# Side-chain mutations in a minibinder against an MSV199 domain

A phenylalanine, set among tyrosines and leucines on a helical face, marks the binding site on the MSV199 domain-containing protein of Iridoviridae. A 93-residue minibinder lays its second and third helices against this face. All structures and effects on binding are computed, and none has been tested experimentally.

Target sequence: MELIKFEKNNVMTDYFWQVMVEKRCIHLDTPLMKCLGYEGEIRSQQQSMKKFLKSNGVQLLEIHSNDERVKDYPTIIQEISKLPNKGAIAKKKWLIVEPREFKKIIMKLNTKSGNMIREYYVVLEEFIKLYFEYSLRFKEREAQLELQN

Starting binder: NRAVEALLNSGDWSPRHVLSMLFLIAVEGAPEFAQSSKATVESLRGLARELLELLKKYADKLLEVNPDDEDAIRRIAKEFVREFREIVERWNQ

Predicted complex (target, then binder):
Amino acid sequence: MELIKFEKNNVMTDYFWQVMVEKRCIHLDTPLMKCLGYEGEIRSQQQSMKKFLKSNGVQLLEIHSNDERVKDYPTIIQEISKLPNKGAIAKKKWLIVEPREFKKIIMKLNTKSGNMIREYYVVLEEFIKLYFEYSLRFKEREAQLELQN
Amino acid sequence: NRAVEALLNSGDWSPRHVLSMLFLIAVEGAPEFAQSSKATVESLRGLARELLELLKKYADKLLEVNPDDEDAIRRIAKEFVREFREIVERWNQ
Repeated sequence: MELIKFEKNNVMTDYFWQVMVEKRCIHLDTPLMKCLGYEGEIRSQQQSMKKFLKSNGVQLLEIHSNDERVKDYPTIIQEISKLPNKGAIAKKKWLIVEPREFKKIIMKLNTKSGNMIREYYVVLEEFIKLYFEYSLRFKEREAQLELQN
Repeated sequence: NRAVEALLNSGDWSPRHVLSMLFLIAVEGAPEFAQSSKATVESLRGLARELLELLKKYADKLLEVNPDDEDAIRRIAKEFVREFREIVERWNQ
């Protein structure tokens, strides 16, 4: 039960992989904004984030329902499906950021959550480094076992 | 932790696959803790230190185990999961 609930809200791991692997812009949706430390409803979150990004020189893109990129974001498509009519859809705005710019958000974020997110990334790097060190030792052992046969 | 369930229900008990799963369990454990209301930067560091030591302990055991001895490999994995859960529970108090 706890594992399933956490997986549905595993924002740190999902966005870490998006930042490291994907080239597509990151949608700043409500779960992510809460993880970054922005409270309240999405309009308030977006306003606070825009002010932060402007003052720190971080670039963002604001897109609407007629933007061709919308089809690439399951989170945006899901939000559209919940809107009551075409007028509401036409007024809705979504914030996306390039992975390069998202890294700047993480580096510059001065919310309480920002320190935790940065520490999480340091921790993850330590785990990955240790994993690669052991992966090499396993490859050496496997090669050694093959030579004995 | 979804990685724990994947490990316990695994059909692949090779030492290298189990190693990968142990690291995945640890990687998922840190964000679970970090999202708790009681987590601090200091407590996340403490948890990470303990998990790194646990990973070293069980990775060393997997390096030494007979790769054809599935029962021994399964025991190593189950012991890791037990200790992992104990560590996480202590830091969540």

Every mutation is in the binder, and each mutant is built on and compared with the baseline, the best design so far.

## F to Q at position 23, R to K at 45, A to E at 48, V to D at 65

Binder F23 lies against target F127, L130 and Y131. On helix 3, R45 pairs with target E119 and A48 meets target V123, while loop residue V65 hydrogen-bonds through its backbone to target R141.

The binder bearing these mutations is predicted to engage far less tightly than the baseline. No reliable pose emerges, plausibly because polar groups now face hydrophobic surface at 23 and 48.

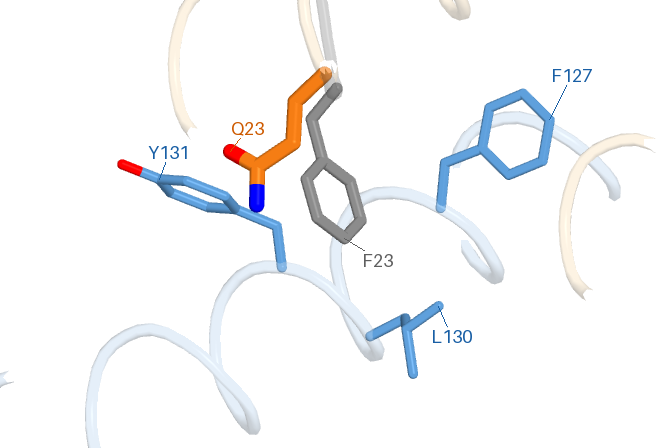
F to Q at 23, overlaid on the baseline pose near target F127, L130 and Y131, with the old side chain gray, the new orange and the target blue. These views use one predicted model apiece and draw its polar contacts as dashes; the description keeps to bonds found in a majority of the models.

## R to Y at position 16, A to G at 34, L to F at 51, L to M at 52

On helix 2, R16 forms a salt bridge with target E142 and A34 touches target M116. Both helix 3 leucines meet target F127.

With these included, the binder is expected to track the baseline closely. Y16 hydrogen-bonds to target Y131 and S135, perhaps offsetting the lost bridge. G34 only grazes its partner, while F51 and M52 preserve the leucines' contacts.

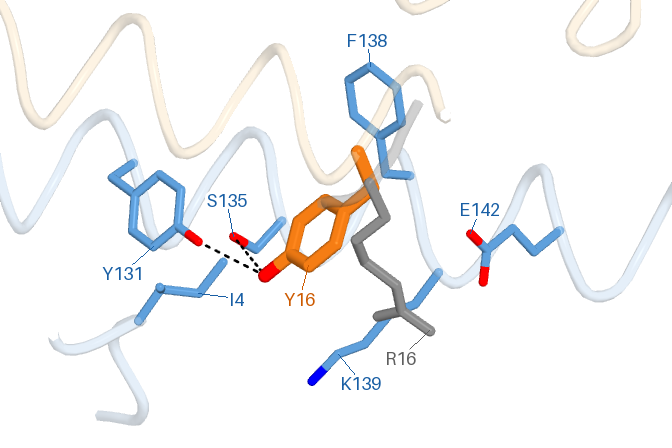
R to Y at 16, near target Y131, S135, F138 and E142.

## A to V at position 26, D to W at 60

Binder A26 touches target F127, while D60 hydrogen-bonds to target Y134 and pairs with R137.

The mutations make predicted binding weaker. V26 keeps its contact, but W60 scarcely reaches either partner. Lost polar bonds or poorly accommodated bulk could be responsible.

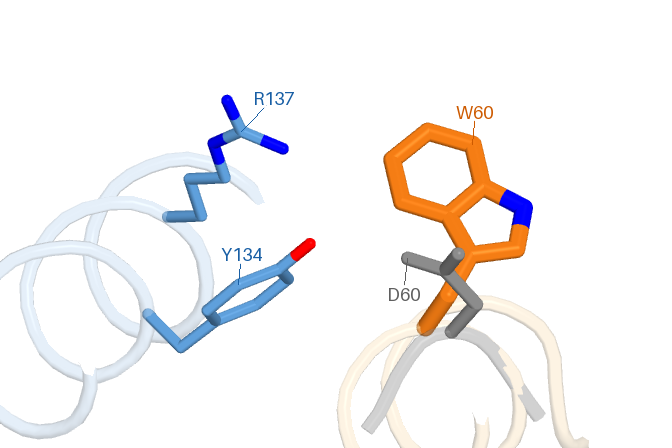
D to W at 60, near target Y134 and R137.

## L to A at positions 19 and 51

Binder L19 rests among target Y131, Y134 and F138, and L51 against target F127.

The double-alanine binder engages about as tightly as the baseline in the model. A19 retains only target F138, and A51 still meets F127. Binder F23 gains target Y134, possibly compensating.

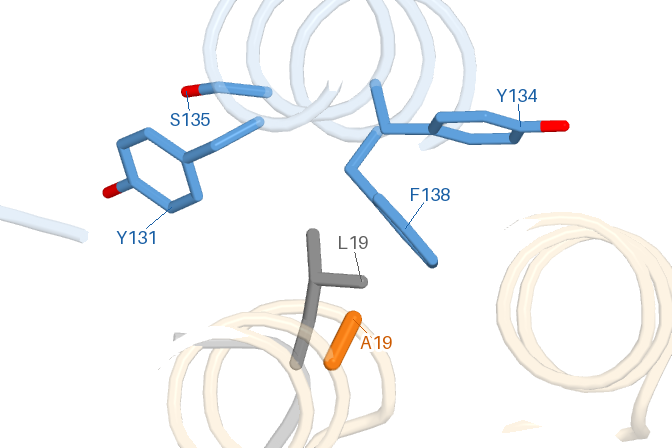
L to A at 19, near target Y131, Y134 and F138.

## N to A at position 1, V to S at 41, L to V at 63, E to P at 64

Binder N1 has no lasting contact, and V41 touches target N115 and E119. At the far end of helix 3, L63 spans target Y134, R137 and F138, and E64 grazes target R141.

With this set, the binder is expected to underperform the baseline. P64 gains a backbone bond to target R141, but S41 makes only glancing contact and V63 loses target R137. Thinner packing is a likely cause.

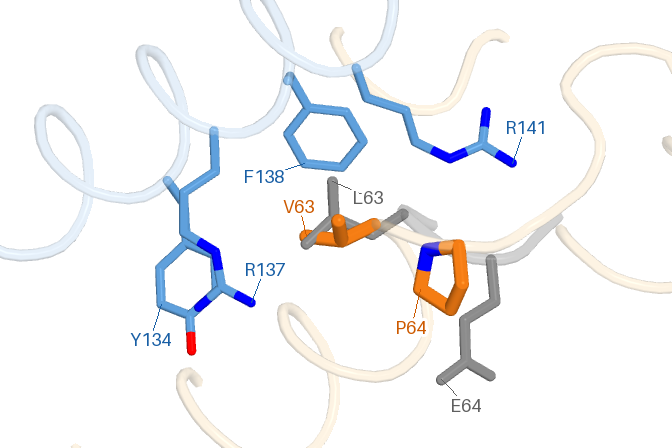
L to V at 63 and E to P at 64, near target Y134, R137, F138 and R141.

## R to Q at position 16, S to D at 20

Binder R16 contacts target F138, K139 and E142, and S20 hydrogen-bonds to target Y131.

The pair makes predicted binding essentially no different. Q16 bonds to target S135 and D20 keeps the tyrosine bond, suggesting again that the salt bridge is replaceable.

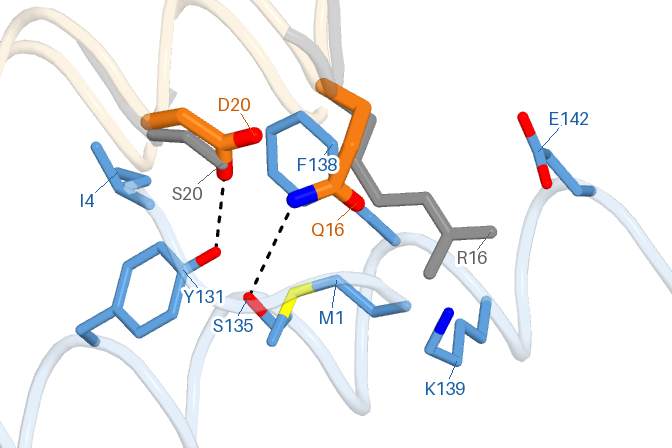
R to Q at 16 and S to D at 20, near target Y131, S135 and E142.

## F to K at position 23, K to H at 56

Binder F23 occupies the central aromatic patch, and K56 on helix 3 leans on target L130.

This binder is predicted to engage far less tightly, with no dependable pose. Burying a lysine's charge among rings would be costly, although H56 may contribute.

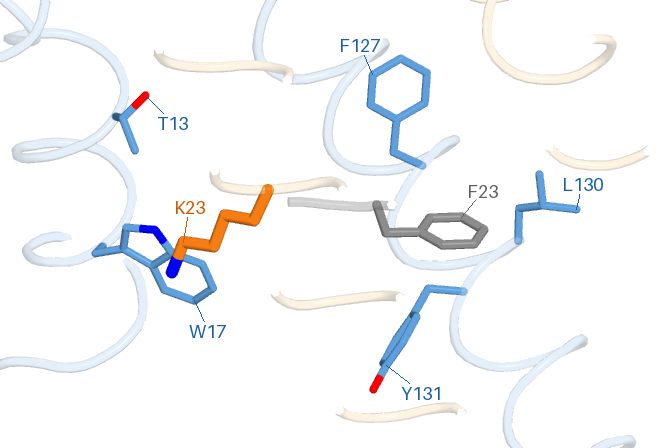
F to K at 23, overlaid on the baseline pose near target F127, L130 and Y131.

## P to D at position 31, A to G at 59

P31 in binder helix 2 touches target Y120, and A59 in helix 3 touches target Y134.

As long as both mutations are included, the binder is expected to outbind the baseline, and both carry forward. D31 keeps target Y120, reaches N10 and hydrogen-bonds to T13. G59 largely withdraws from target Y134, which gains a backbone bond with binder K56. Either new bond could explain the gain.

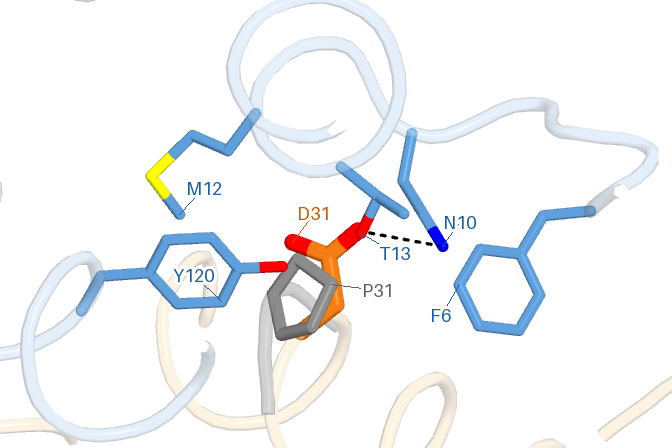
P to D at 31, near target N10, T13 and Y120.

## L to F at position 19, E to Q at 28, V to P at 41, K to R at 56

Binder L19 meets three target rings, and E28 has no stable partner. V41 touches target N115 and E119, and K56 contacts target L130 and Y134.

These mutations make predicted binding stronger, and all four enter the baseline. F19 adds target L130, P41 adds M116, and Q28 brushes F6. R56 lies along target Y134 and forms a salt bridge with E133, while binder F23 trades target L130 for I4 and W17. Broader packing and the new charge pair probably help, though no mutation is isolated.

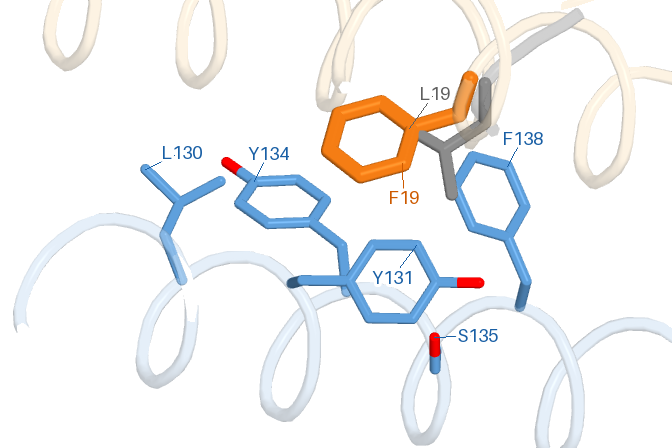
L to F at 19, near target L130, Y131, Y134 and F138.

## F to P at position 23, V to F at 27, D to E at 31, L to F at 63

Binder F23 now touches target I4, W17, F127 and Y131, and V27 meets target F6 and F127. D31 bonds to target T13 and Y120, and L63 covers target Y134, R137 and F138.

The binder bearing these engages less tightly in the model. F27 broadens its contacts, E31 keeps both bonds, and F63 trades packing on target Y134 for R141. P23, however, retains only target Y131 and may distort helix 2.

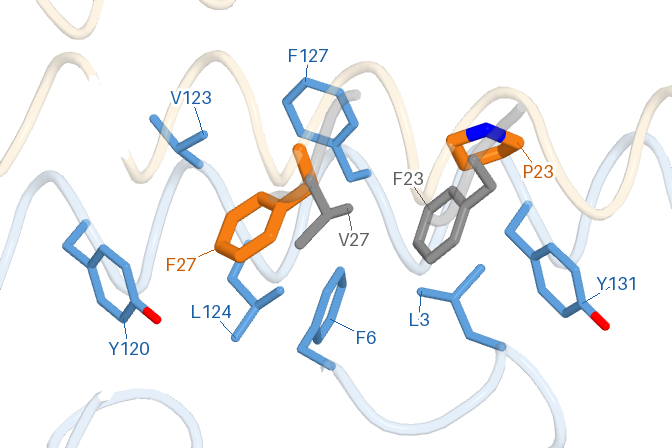
V to F at 27 and F to P at 23, near target F6, Y120, F127 and Y131.

## L to Y at position 24, L to Q at 44, A to L at 48, E to Y at 64

Binder L24 touches target I4 and F6, and L44 covers target M116, E119 and Y120. A48 faces target V123, and E64 skims target R141.

With these present, the binder is expected to fall far below the baseline. The pose shifts: Y24 loses contact, Q44 moves to target N9, and Y64 grazes target R137. L48 reaches target Y120 and F127 as well as V123. Added bulk at 48 and polarity at 44 may displace helix 3.

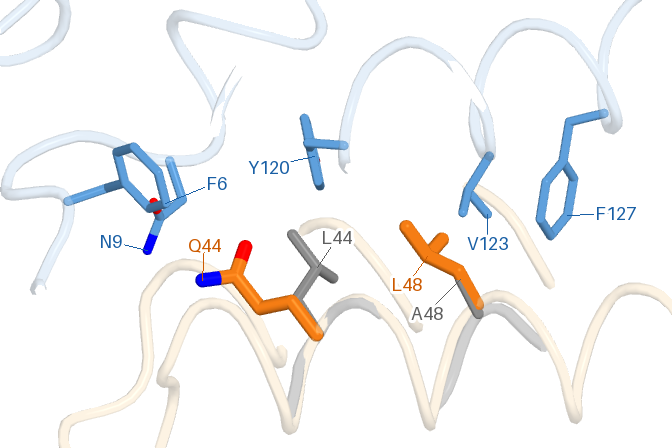
L to Q at 44 and A to L at 48, with the old binder overlaid on the new pose, near target N9, Y120, V123 and F127.

## L to Q at position 24, D to I at 60

Binder L24 sits by target I4 and F6, and D60 bonds with target Y134 and R137.

The exchange leaves predicted binding about the same. Q24 keeps both contacts, while I60 gives up the polar bonds. Those bonds thus seem dispensable here, so the earlier W60 mutant may have suffered more from bulk at 60 or 26.

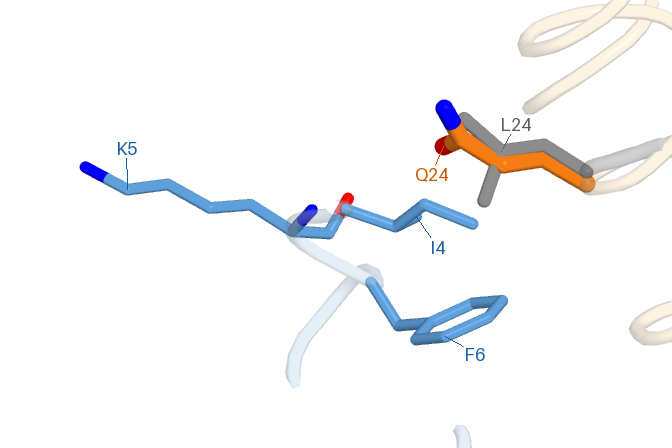
L to Q at 24, near target I4 and F6.

## D to Q at position 31, Q to A at 35, R to K at 56, N to D at 66

Binder D31 bonds to target T13 and Y120, and R56 pairs with target E133. Q35 grazes target N10 and M12, and loop residue N66 grazes target R141.

This binder is predicted to engage less tightly. Q31 keeps its bonds, A35 loses contact and D66 stays peripheral. K56 lacks the salt bridge and packing against target Y134, suggesting that arginine's reach matters.

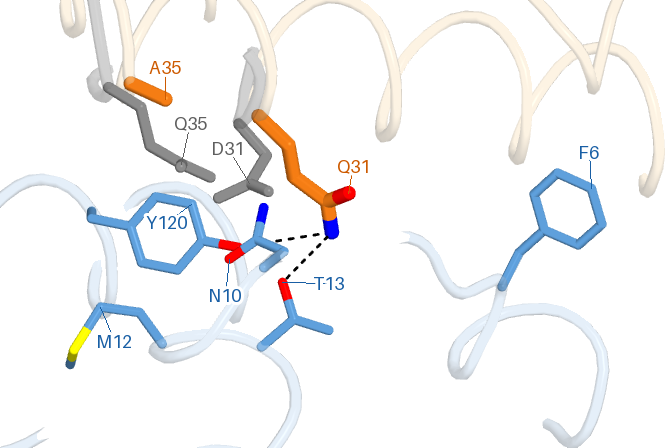
D to Q at 31 and Q to A at 35, near target N10, M12, T13 and Y120.

## F to L at position 23, R to V at 45

Binder F23 fills the aromatic patch, and R45 pairs with target E119.

With both mutations, the binder is expected to underperform the baseline. L23 reaches only target Y131, suggesting that hydrophobicity alone is insufficient. V45 also forfeits the salt bridge, so the cause may be shared.

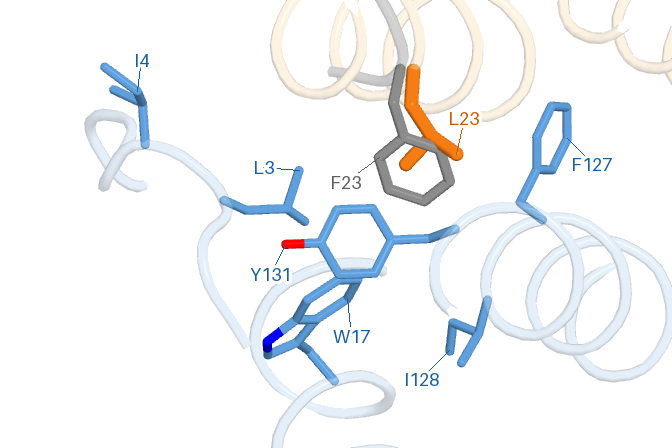
F to L at 23, near target I4, W17, F127 and Y131.

## F to Y at position 23, A to L at 26, A to G at 34, L to Q at 62

Binder F23 reaches target I4 and W17, and A26 skims target F127. A34 touches target Y120, and L62 on helix 3 meets target F138.

The mutations make modelled binding weaker. Y23 keeps target F127 and Y131 but swaps I4 and W17 for L3 and I128. L26 presses on target F127, G34 leaves Y120, and Q62 adds a backbone bond to R141. Crowding around target F127 is possible, but the contacts give no clear explanation.

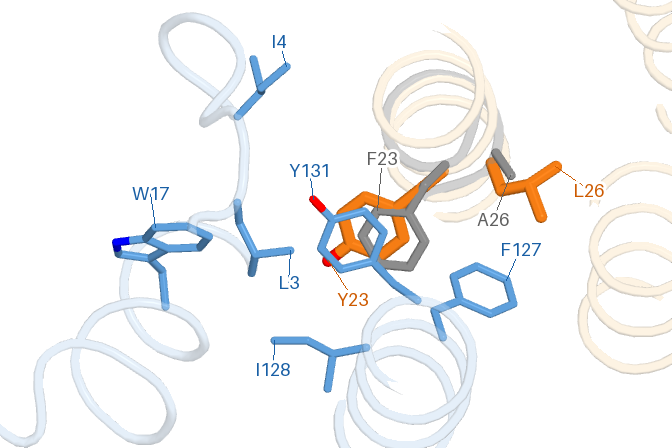
F to Y at 23 and A to L at 26, near target W17, F127, I128 and Y131.

## P to Q at position 15, R to Q at 16, S to D at 20, N to E at 66

Binder P15 touches target F138, R16 pairs with target E2 and E142, and S20 bonds to target Y131. N66 lies at the edge, by target R141.

This binder is predicted to engage about as tightly as the baseline. Q16 bonds to target S135, D20 adds contact with target I4, and Q15 and E66 change little. This edge appears tolerant of polar substitutions.

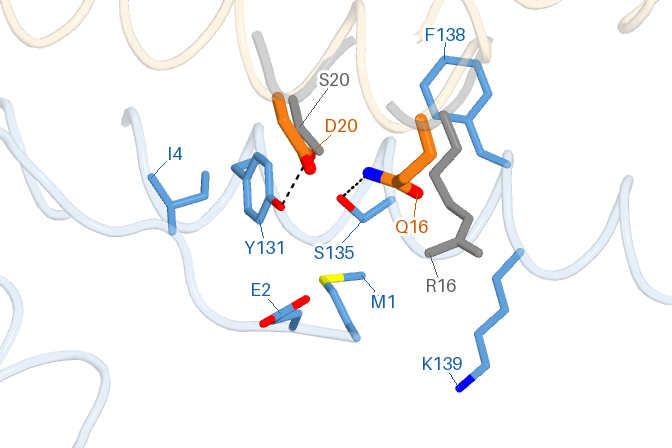
R to Q at 16 and S to D at 20, near target E2, I4, Y131 and S135.

## What the target asks of a binder

The best design combines L to F at position 19, E to Q at 28, P to D at 31, V to P at 41, K to R at 56 and A to G at 59. Its interface is modelled with confidence, and it is predicted to outbind the starting design.

Final binder: NRAVEALLNSGDWSPRHVFSMLFLIAVQGADEFAQSSKATPESLRGLARELLELLRKYGDKLLEVNPDDEDAIRRIAKEFVREFREIVERWNQ

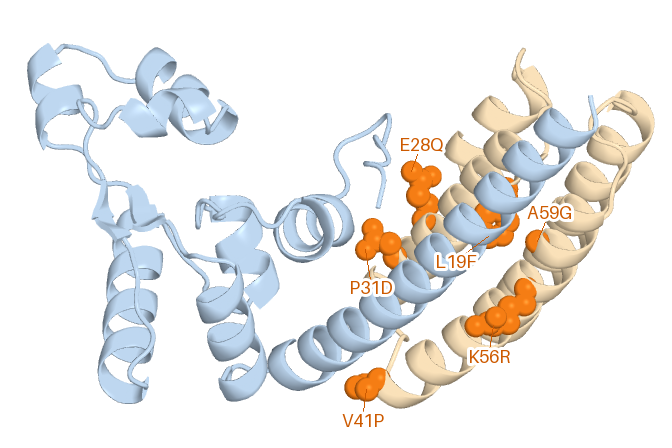
The final complex, with the target pale blue, the binder pale orange and mutated side chains as orange spheres.

The predictions favor a hydrophobic core against target F127, Y131, Y134 and F138, edged by polar bonds. Phenylalanine at binder position 23 is the clearest preference: every mutant replacing it fares worse, although each carries other mutations. Around it, the models favor leucine at 44 and 63 and small residues at 26 and 48. Phenylalanine suits position 19, though alanine is tolerated on the starting design.

At the rim, the models favor a hydrogen-bonding residue at 31 for target T13 and Y120, and arginines at 45 and 56 for target E119 and E133. Positions 16, 20 and 51 appear permissive. The changes to avoid, on these predictions, are charge or proline at 23, polarity at 44, and bulky or charged side chains at 48.